# Substitutions in a nanobody directed at an Lrp/AsnC family regulator

The target is an Lrp/AsnC family transcriptional regulator from Candidatus Bathyarchaeota archaeon.

Target sequence, possibly a single domain: MNLKSGSEDEVCEALTEYPEVKEVAVIYGEYDALIKVKTENMKSLDTFIIEKLRSIPNIFLTATMLIAKQYK

Starting nanobody, numbered sequentially rather than by an antibody scheme: QVQLVESGGGLVQAGGSLRLSCAASGFTSPPSLMAWYRQAPGKEREWVAAITRSGRYTKYADSVKGRFTISRDNAKNTVYLQMNSLKPEDTAVYYCYVPRGGDYWGQGTQVTVSA

Modelled complex:
């Protein structure tokens, strides 16, 4: 996710409060923050993105990646 | 126990205004996000507006931008929705929402806008 400058703490704090969000981190690189989201299925993930994530102020750009297999 | 109680709904003519309130109780500190959603008969619930803890950062659905204003008073743990220039398509049950740890929803308050 890319965040508007100066809003990182409030946006990330809001993200930690959602049950679907398991991890929130401010990171270095092309993106400003990383979140790990867990839902029961793809429909629940779409609902979270459209209904909840998109409602959060000051998130400028997002990229979604699905974990196909987790080794650790 | 966490409780969200909406108030301020009612019947109003198109072009009129209403101010909704949602009093939140049972939280030990102000929630980082508070939001309003609405559900019209026969439709899915849709997001309307959101506000962060400081009140500094807000976001609105395109359908209400410029007409609705969200605000909060952390001393009262209350979020407000000022609805101006109301249209019949704004008719819905309006719900207060707090995601903190449990997806808390209020009971809803009916807003009816007559032509």
């Amino acid at each position: 996710m890319n965040l508007k400058s100066g809003s990182e703490d409030e946006v990330c704090e809001a993200l930690t409060e959602y049950p679907e969000v398991k991890e929130v981190a401010v990171i270095y690189g092309e993106y400003d923050a990383l979140i790990k989201v867990k839902t029961e299925n793809m429909k629940s993930l779409d609902t979270f993105i459209i209904e909840k994530l998109r409602s959060i102020p000051n998130i400028f750009l997002t990229a979604t990646m699905l974990i196909a297999k987790q080794y650790k | 126990q966490v409780q969200l109680v909406e108030s301020g709904g009612g019947l109003v003519q198109a072009g009129g205004s209403l101010r909704l309130s949602c009093a939140a109780s049972g939280f030990t500190s102000p929630p980082s996000l508070m939001a309003w959603y609405r559900q019209a008969p026969g439709k899915e619930r849709e997001w309307v507006a959101a506000i962060t803890r400081s009140g500094r950062y807000t976001k609105y659905a395109d359908s209400v931008k410029g007409r609705f204003t969200i605000s909060r008073d952390n001393a009262k743990n209350t979020v407000y929705l000022q609805m101006n220039s109301l249209k019949p398509e704004d008719t819905a049950v309006y719900y207060c929402y707090v995601p903190r740890g449990g997806d808390y929803w209020g009971q809803g308050t009916q807003v009816t806008v007559s032509a």

All structures and changes in binding described here are computational predictions, unconfirmed by measurement.

## Round 1: Ser32Lys and Tyr57Asp

Once Ser32Lys in CDR1 and Tyr57Asp in CDR2 are introduced, the predicted interaction persists essentially unaltered. Lys32 replaces serine's hydrogen bonds to target Glu17 with a salt bridge. Asp57 gains a hydrogen bond to target Asn58, but gives up tyrosine's contacts with target Gly6 and Ser7 and brings a negative charge near target Glu10. Gains and losses may cancel. The starting design remains the reference, the best design so far, on which each new variant is built.

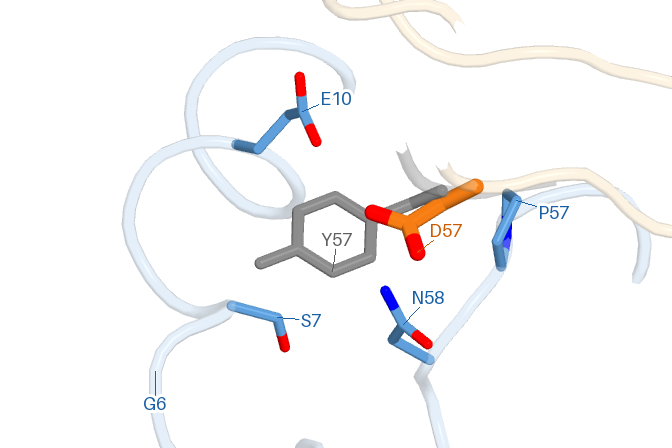
Tyr57Asp beside target Gly6, Ser7, Glu10, Pro57 and Asn58, with the old side chain in gray, the new one in orange and target residues in blue. Each close-up shows one of several predicted models, with close polar atoms joined by dashes; the text goes by what most predictions agree on, which may be fewer bonds.

## Round 2: Gly102Arg

For Gly102Arg in CDR3, the prediction is enhanced binding. Glycine only grazes target Pro19, and arginine does little more, brushing target Glu17 and Pro19. Nearby, binder Tyr97 and Pro99 gain contact with target Tyr18 and Glu17 respectively, while binder Ser32 loses its hold on that glutamate. The direct contacts do not explain the gain, although positive charge may suit this acidic surface. Arg102 is carried into the new reference.

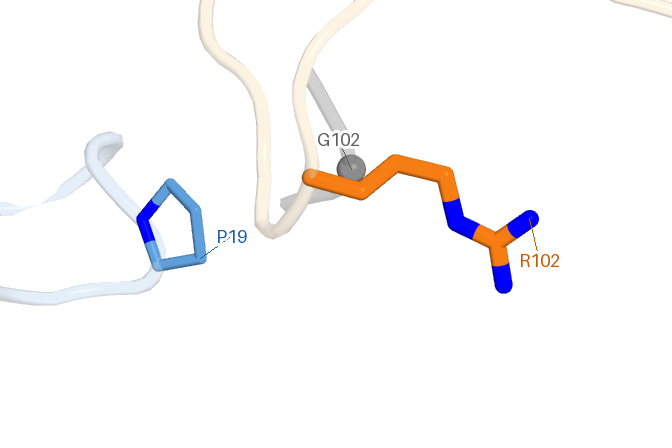
Gly102Arg beside target Pro19.

## Round 3: Ser32Lys and Thr52Tyr

When Ser32Lys and the CDR2 substitution Thr52Tyr are introduced, the modelled complex is about as tight as before. Lys32 adds a salt bridge to target Glu17. Tyr52 exchanges threonine's hydrogen bond to target Glu10 for one to the backbone of target Pro57, and reaches target Val11, Ala14 and Ile56. Losses elsewhere may offset this: binder Leu33 leaves target Ala14 and Tyr18, and binder Arg53 loses its salt bridge to target Glu13. The reference is unchanged.

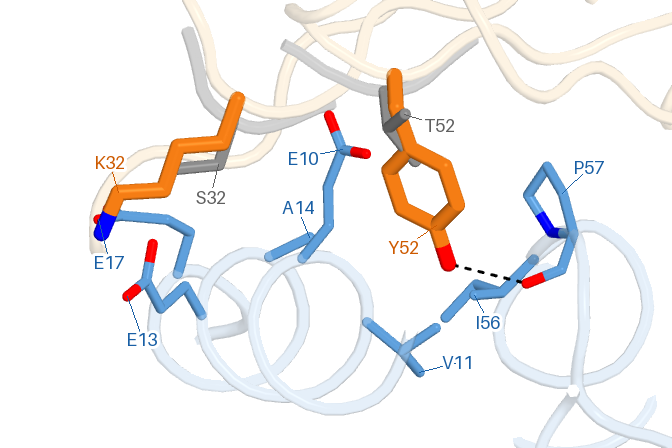
Thr52Tyr and Ser32Lys with target Glu10, Val11, Glu13, Ala14, Glu17, Ile56 and Pro57.

## Round 4: Leu33Phe and Arg102His

Once Leu33Phe in CDR1 and Arg102His are introduced, the predicted interaction weakens. Phe33 keeps leucine's contacts with target Ala14 and Tyr18 and extends to target Ser55 and Ile56. His102, probably mostly uncharged, only skims target Pro19, whereas arginine also approaches target Glu17. This pair alone cannot separate added bulk from lost charge, and neither substitution is kept.

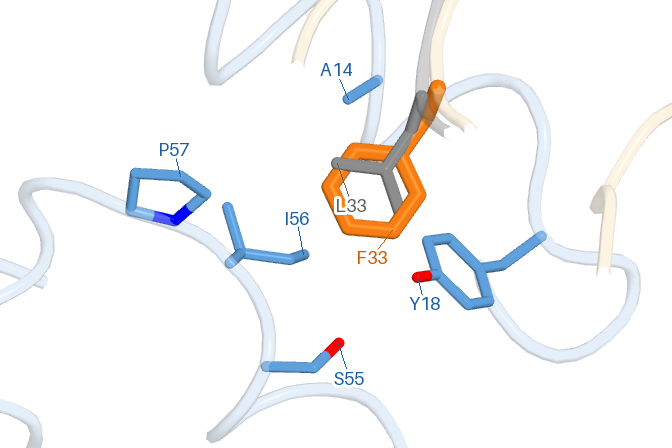
Leu33Phe with target Ala14, Tyr18, Ser55, Ile56 and Pro57.

## Round 5: Tyr57Ile and Tyr97Lys

For Tyr57Ile together with Tyr97Lys in CDR3, the prediction is greatly reduced binding. In the reference, binder Tyr57 hydrogen-bonds to the backbone of target Gly6 and lies against target Ser7, Glu10, Pro57 and Asn58, while binder Tyr97 meets target Tyr18. The variant cannot be placed reliably on the target, so its contacts are unknown. Losing either aromatic ring could be responsible, and both tyrosines stay.

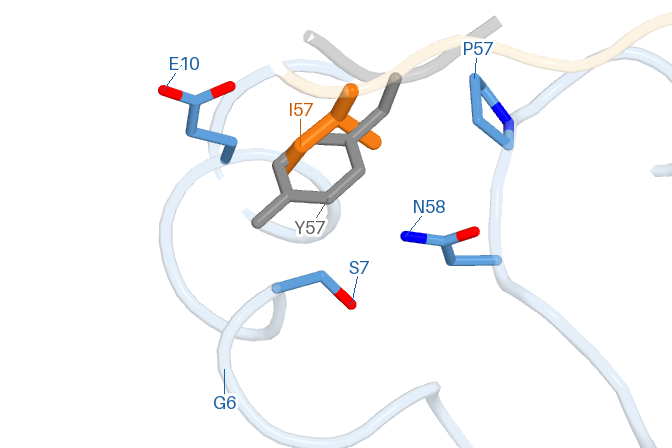
Tyr57Ile with target Gly6, Ser7, Glu10, Pro57 and Asn58.

## Round 6: Leu33Ile and Thr52Ser

When Leu33Ile and Thr52Ser are introduced, the complex is predicted to be much weaker. Ile33, branched closer to the backbone than leucine, retains target Ala14 but loses target Tyr18. Ser52 preserves the hydrogen bond to target Glu10 but, lacking threonine's methyl group, no longer rests against that residue or target Pro57. Lost nonpolar contact is a plausible cause, though its division between the sites is unknown. The pair is discarded.

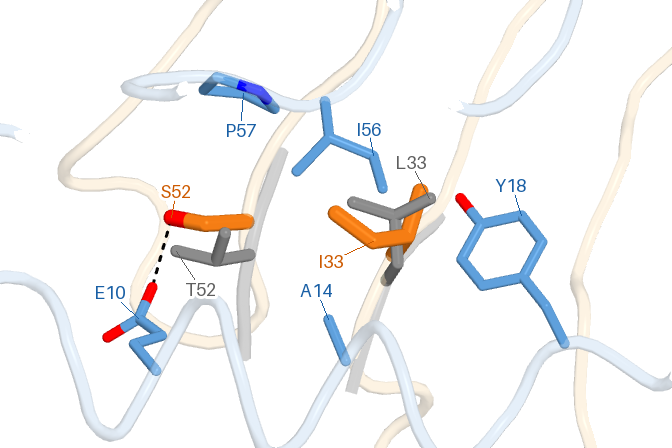
Leu33Ile and Thr52Ser with target Glu10, Ala14, Tyr18, Ile56 and Pro57.

## Round 7: Pro99Gln and Arg100Phe

Once Pro99Gln and Arg100Phe are introduced into CDR3, the computed interaction weakens sharply. In the reference, binder Pro99 sits against target Glu17 and Tyr18, and binder Arg100 holds that glutamate through a salt bridge and a hydrogen bond between backbones. No dependable arrangement emerges for the variant. Phenylalanine cannot form the salt bridge, and glutamine may loosen a loop that proline stiffens. The reference stands.

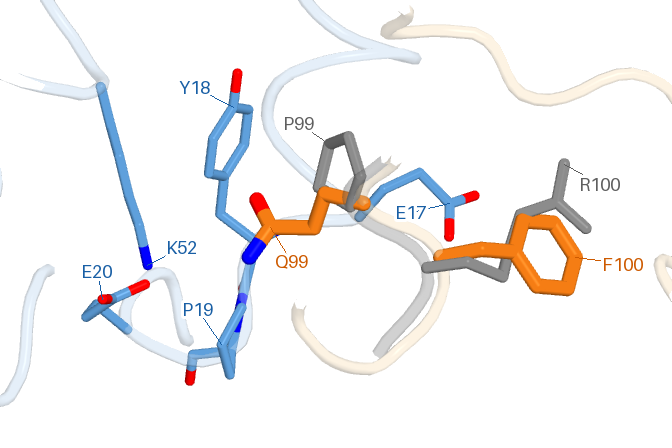
Pro99Gln and Arg100Phe superimposed on the earlier design's pose, with target Glu17, Tyr18, Pro19, Glu20 and Lys52.

## Round 8: Gly101Pro and Arg102Leu

For Gly101Pro with Arg102Leu, both in CDR3, the prediction is a large loss of binding. Binder Gly101 forms a main-chain hydrogen bond with target Glu17, which proline could disrupt because it restricts the backbone and lacks an amide hydrogen. Leu102 also removes a positive charge from the edge of the interface. Both explanations are tentative, since the variant's position on the target is uncertain. Neither substitution is retained.

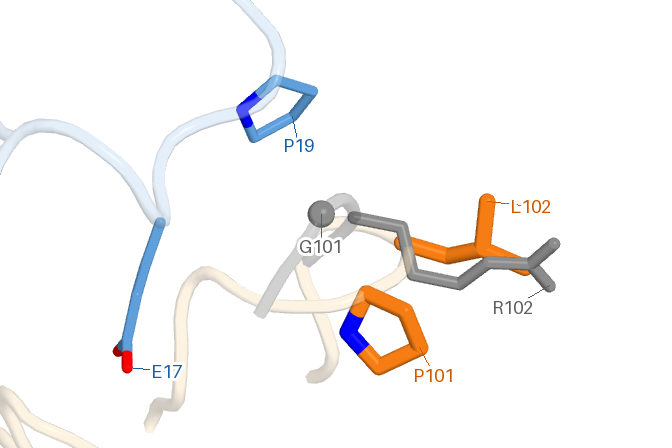
Gly101Pro and Arg102Leu with target Glu17 and Pro19.

## Round 9: Leu33Gly and Asp103Leu

When Leu33Gly and the CDR3 substitution Asp103Leu are introduced, the expected complex is far weaker. Glycine removes the side chain that meets target Ala14 and Tyr18, and leucine cannot reproduce aspartate's salt bridge to target Lys52. Either loss could matter, and the model offers no trustworthy binding geometry to distinguish them. The reference is kept.

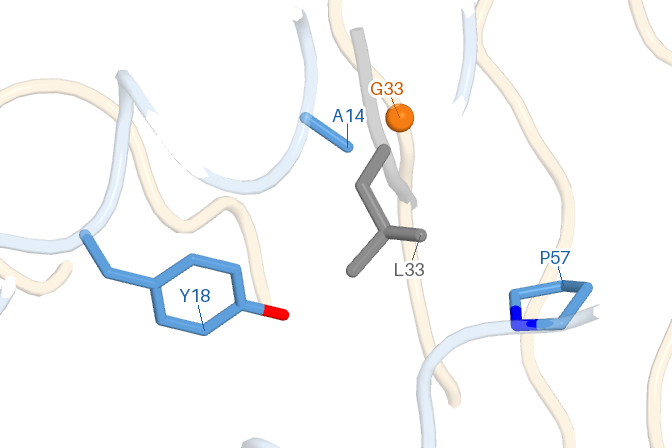
Leu33Gly superimposed on the earlier design's pose, with target Ala14, Tyr18 and Pro57.

## Round 10: Leu33Phe

Once Leu33Phe is introduced alone, the predicted interaction weakens. As in round 4, the ring adds target Ser55 and Ile56 to leucine's contacts, while binder Ser32 loses target Ala14. Phenylalanine is thus unfavorable even with binder Arg102 intact. It touches more of the target but may fit less well, suggesting that shape matters here. Leu33 stays.

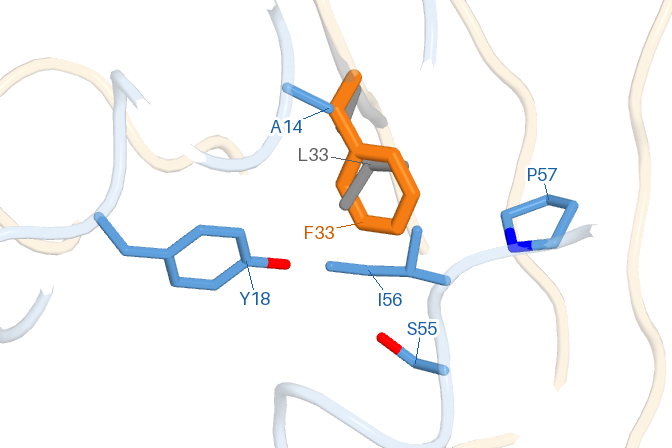
Leu33Phe among target Ala14, Tyr18, Ser55, Ile56 and Pro57.

## Round 11: Tyr57Arg

For Tyr57Arg, the prediction is reduced binding. Arginine preserves tyrosine's hydrogen bond to target Gly6 and its contacts with target Ser7, Pro57 and Asn58, and replaces packing against target Glu10 with a salt bridge. These apparently favorable contacts do not explain the decline, which shows that a new charge pair need not improve a design. The reference keeps Tyr57.

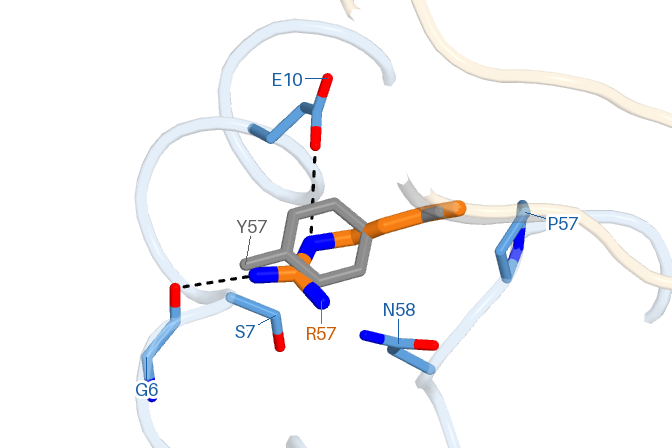
Tyr57Arg with target Gly6, Ser7, Glu10, Pro57 and Asn58.

## Round 12: Ser54Ala

When Ser54Ala is introduced into CDR2, the modelled complex is weaker. Serine hydrogen-bonds to target Glu10 through both its backbone and its hydroxyl, whereas alanine keeps only the backbone bond. A new salt bridge from binder Arg56 to the same glutamate does not compensate, suggesting that a short, well-placed donor suits this carboxylate. Ser54 is retained.

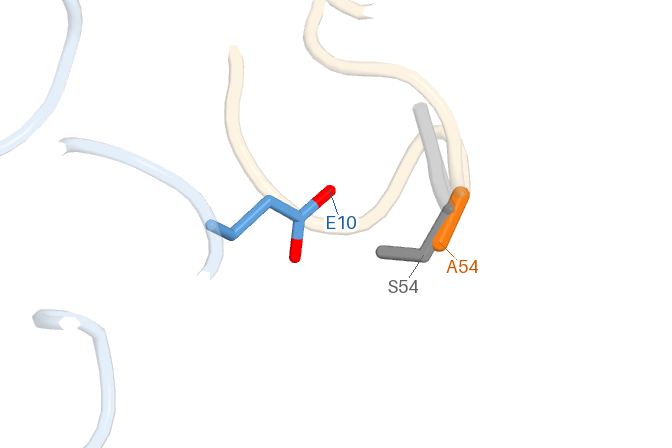
Ser54Ala beside target Glu10.

## Round 13: Ser32Tyr

Once Ser32Tyr is introduced, the predicted interaction remains much the same. Tyrosine keeps serine's contacts with target Glu13 and Ala14 and extends along the helix to target Glu17, which also gains a hydrogen bond from the backbone of binder Gly101. Position 32 appears to tolerate bulk without profiting from it. The reference does not change.

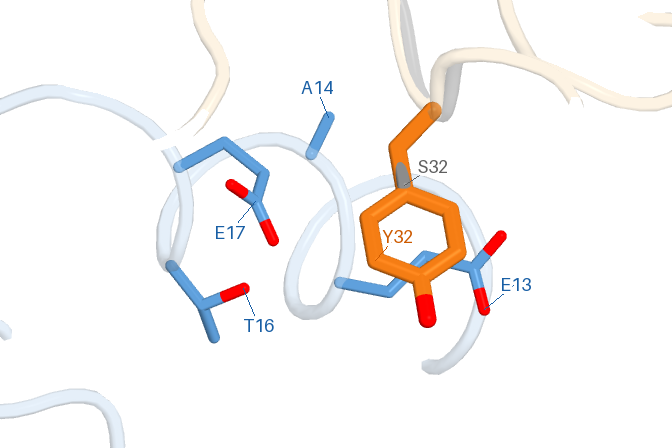
Ser32Tyr with target Glu13, Ala14, Thr16 and Glu17.

## Round 14: Asp103Val

For Asp103Val, the prediction is severely reduced binding. Aspartate forms a salt bridge with target Lys52, which valine scarcely reaches. Binder Tyr57 and Tyr97 also lose contact with target Pro57 and Tyr18 respectively. The salt bridge probably helps position the binder and outweighs any repulsion between the aspartate and nearby target Glu20. Asp103 remains in the reference.

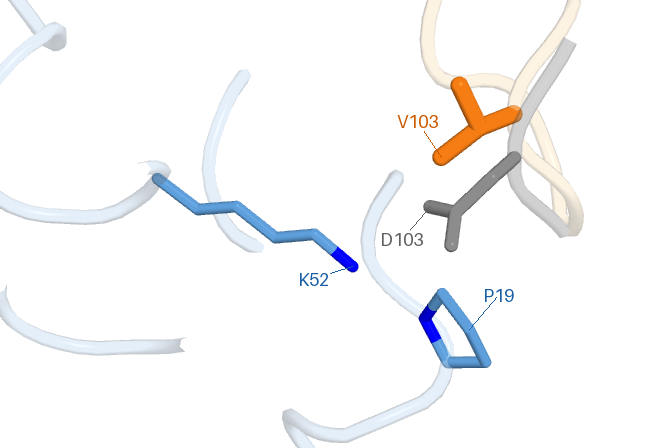
Asp103Val with target Pro19 and Lys52.

## Round 15: Ser32Lys and Ala50Thr

When Ser32Lys and the CDR2 substitution Ala50Thr are introduced, the predicted complex is tighter. Lys32 trades serine's contact with target Ala14 for a salt bridge to target Glu17. Where Ala50 hardly meets the target, Thr50 hydrogen-bonds to the backbone of target Ser55 and rests on target Pro57, suiting its mix of hydroxyl and methyl groups. Earlier pairs containing Lys32 are neutral, which hints at a contribution from Thr50, but neither is tested alone. Both enter the reference.

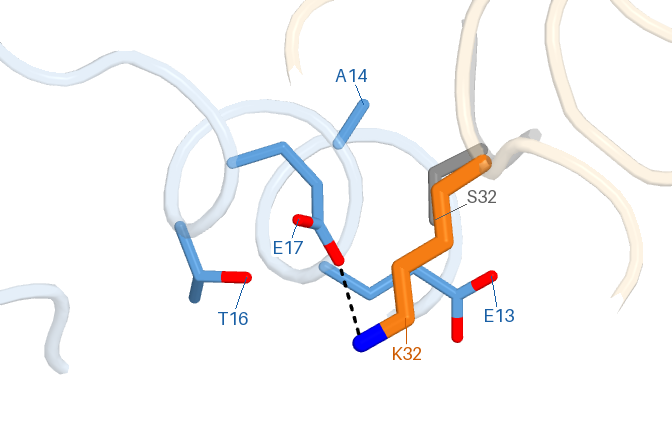
Ser32Lys with target Glu13, Ala14, Thr16 and Glu17.

## Round 16: Thr52Tyr and Gly101Arg

Once Thr52Tyr and Gly101Arg are introduced, the computed interaction strengthens. Tyr52 gives up threonine's hydrogen bond to target Glu10, spreads across target Glu10, Val11, Ala14 and Pro57, and bonds to that proline's backbone. Unlike in round 3, binder Leu33 keeps its contacts. Arg101 preserves glycine's main-chain bond with target Glu17 and adds another through its backbone. Broader packing and positive charge near the acidic helix may both help, and the pair is carried forward as the reference.

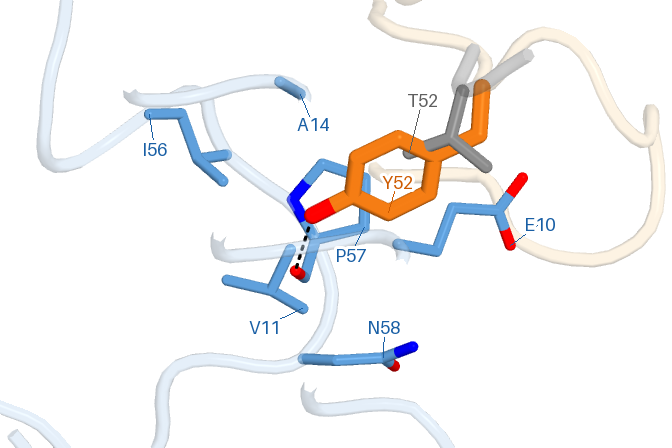
Thr52Tyr with target Glu10, Val11, Ala14, Ile56, Pro57 and Asn58.

## Round 17: Ser54Ile

For Ser54Ile, the prediction is diminished binding. Isoleucine keeps the backbone hydrogen bond to target Glu10 but loses the side-chain bond, and a new backbone bond from binder Gly55 to that glutamate does not make up the difference. Since both alanine and isoleucine fare worse than serine, the missing hydroxyl is the likely common cause. The reference keeps Ser54.

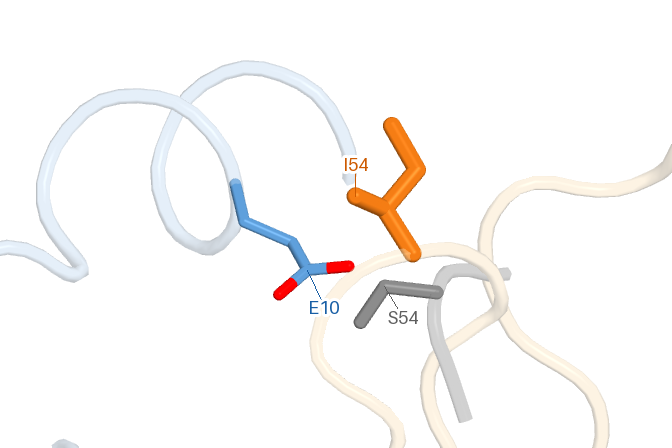
Ser54Ile beside target Glu10.

## Round 18: Thr50Ala and Arg100His

When Thr50Ala and Arg100His are introduced, the complex is predicted to be weaker. Ala50 still touches target Pro57 but loses the hydrogen bond to target Ser55. His100 makes a backbone hydrogen bond with target Glu17 in place of arginine's salt bridge, and binder Leu33 withdraws from target Ala14 and Tyr18. Any of these losses may contribute, and neither substitution is adopted.

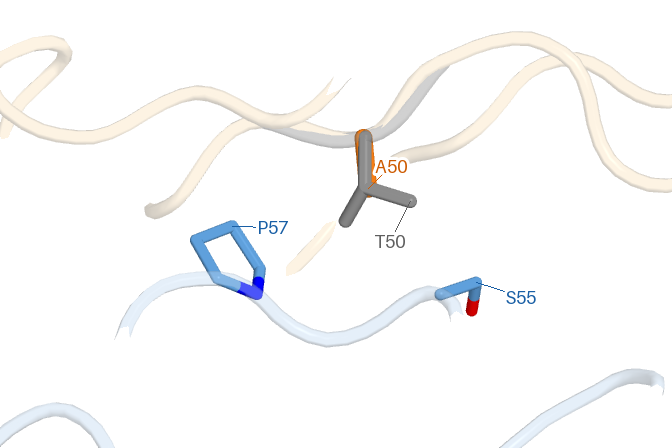
Thr50Ala with target Ser55 and Pro57.

## The design with Ser32Lys, Ala50Thr, Thr52Tyr, Gly101Arg and Gly102Arg

The best design overall is the reference from round 16. Its interface is modelled with confidence, and its predicted binding is far better than that of the starting nanobody.

Final sequence: QVQLVESGGGLVQAGGSLRLSCAASGFTSPPKLMAWYRQAPGKEREWVATIYRSGRYTKYADSVKGRFTISRDNAKNTVYLQMNSLKPEDTAVYYCYVPRRRDYWGQGTQVTVSA

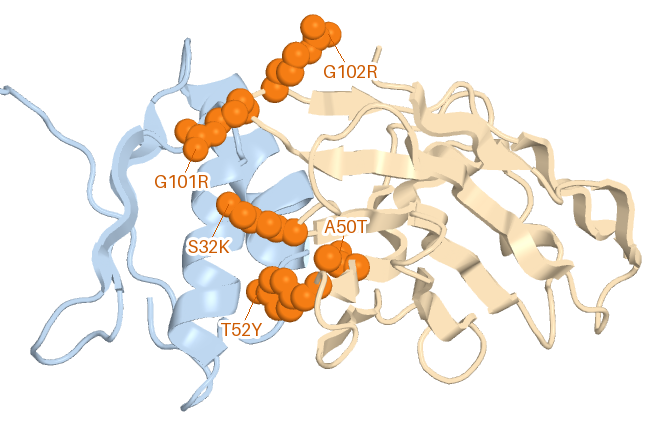
The whole final complex, with the target in pale blue, the binder in pale orange and side chains that differ from the start as orange spheres.

The predictions favor a binder that meets the target's acidic helix with hydrogen-bond donors and well-placed positive charge. Binder Ser54 offers a hydroxyl to target Glu10, while binder Lys32, Arg100 and the backbone of Arg101 converge on target Glu17, although position 32 also accepts serine or tyrosine. Binder Arg102 is the only improvement isolated by a single substitution, despite its marginal contact. Charge preference is local, however: position 103 favors aspartate opposite target Lys52.

For packing, the predictions favor binder Leu33 against target Ala14 and Tyr18, with binder Tyr97 and Pro99 alongside, and tyrosine at binder position 57 near target Ser7 and Asn58. Around target Pro57, binder Thr50 and Tyr52 combine nonpolar contact with hydrogen bonds to the target backbone. The evidence for positions 50, 52, 97 and 99 to 101 comes only from paired substitutions.

The predictions disfavor nonpolar replacements at binder positions 54 and 103, phenylalanine at 33 and arginine at 57. The paired results also caution against reducing packing at 33 and 52, or disturbing the CDR3 backbone and arginines beside target Glu17.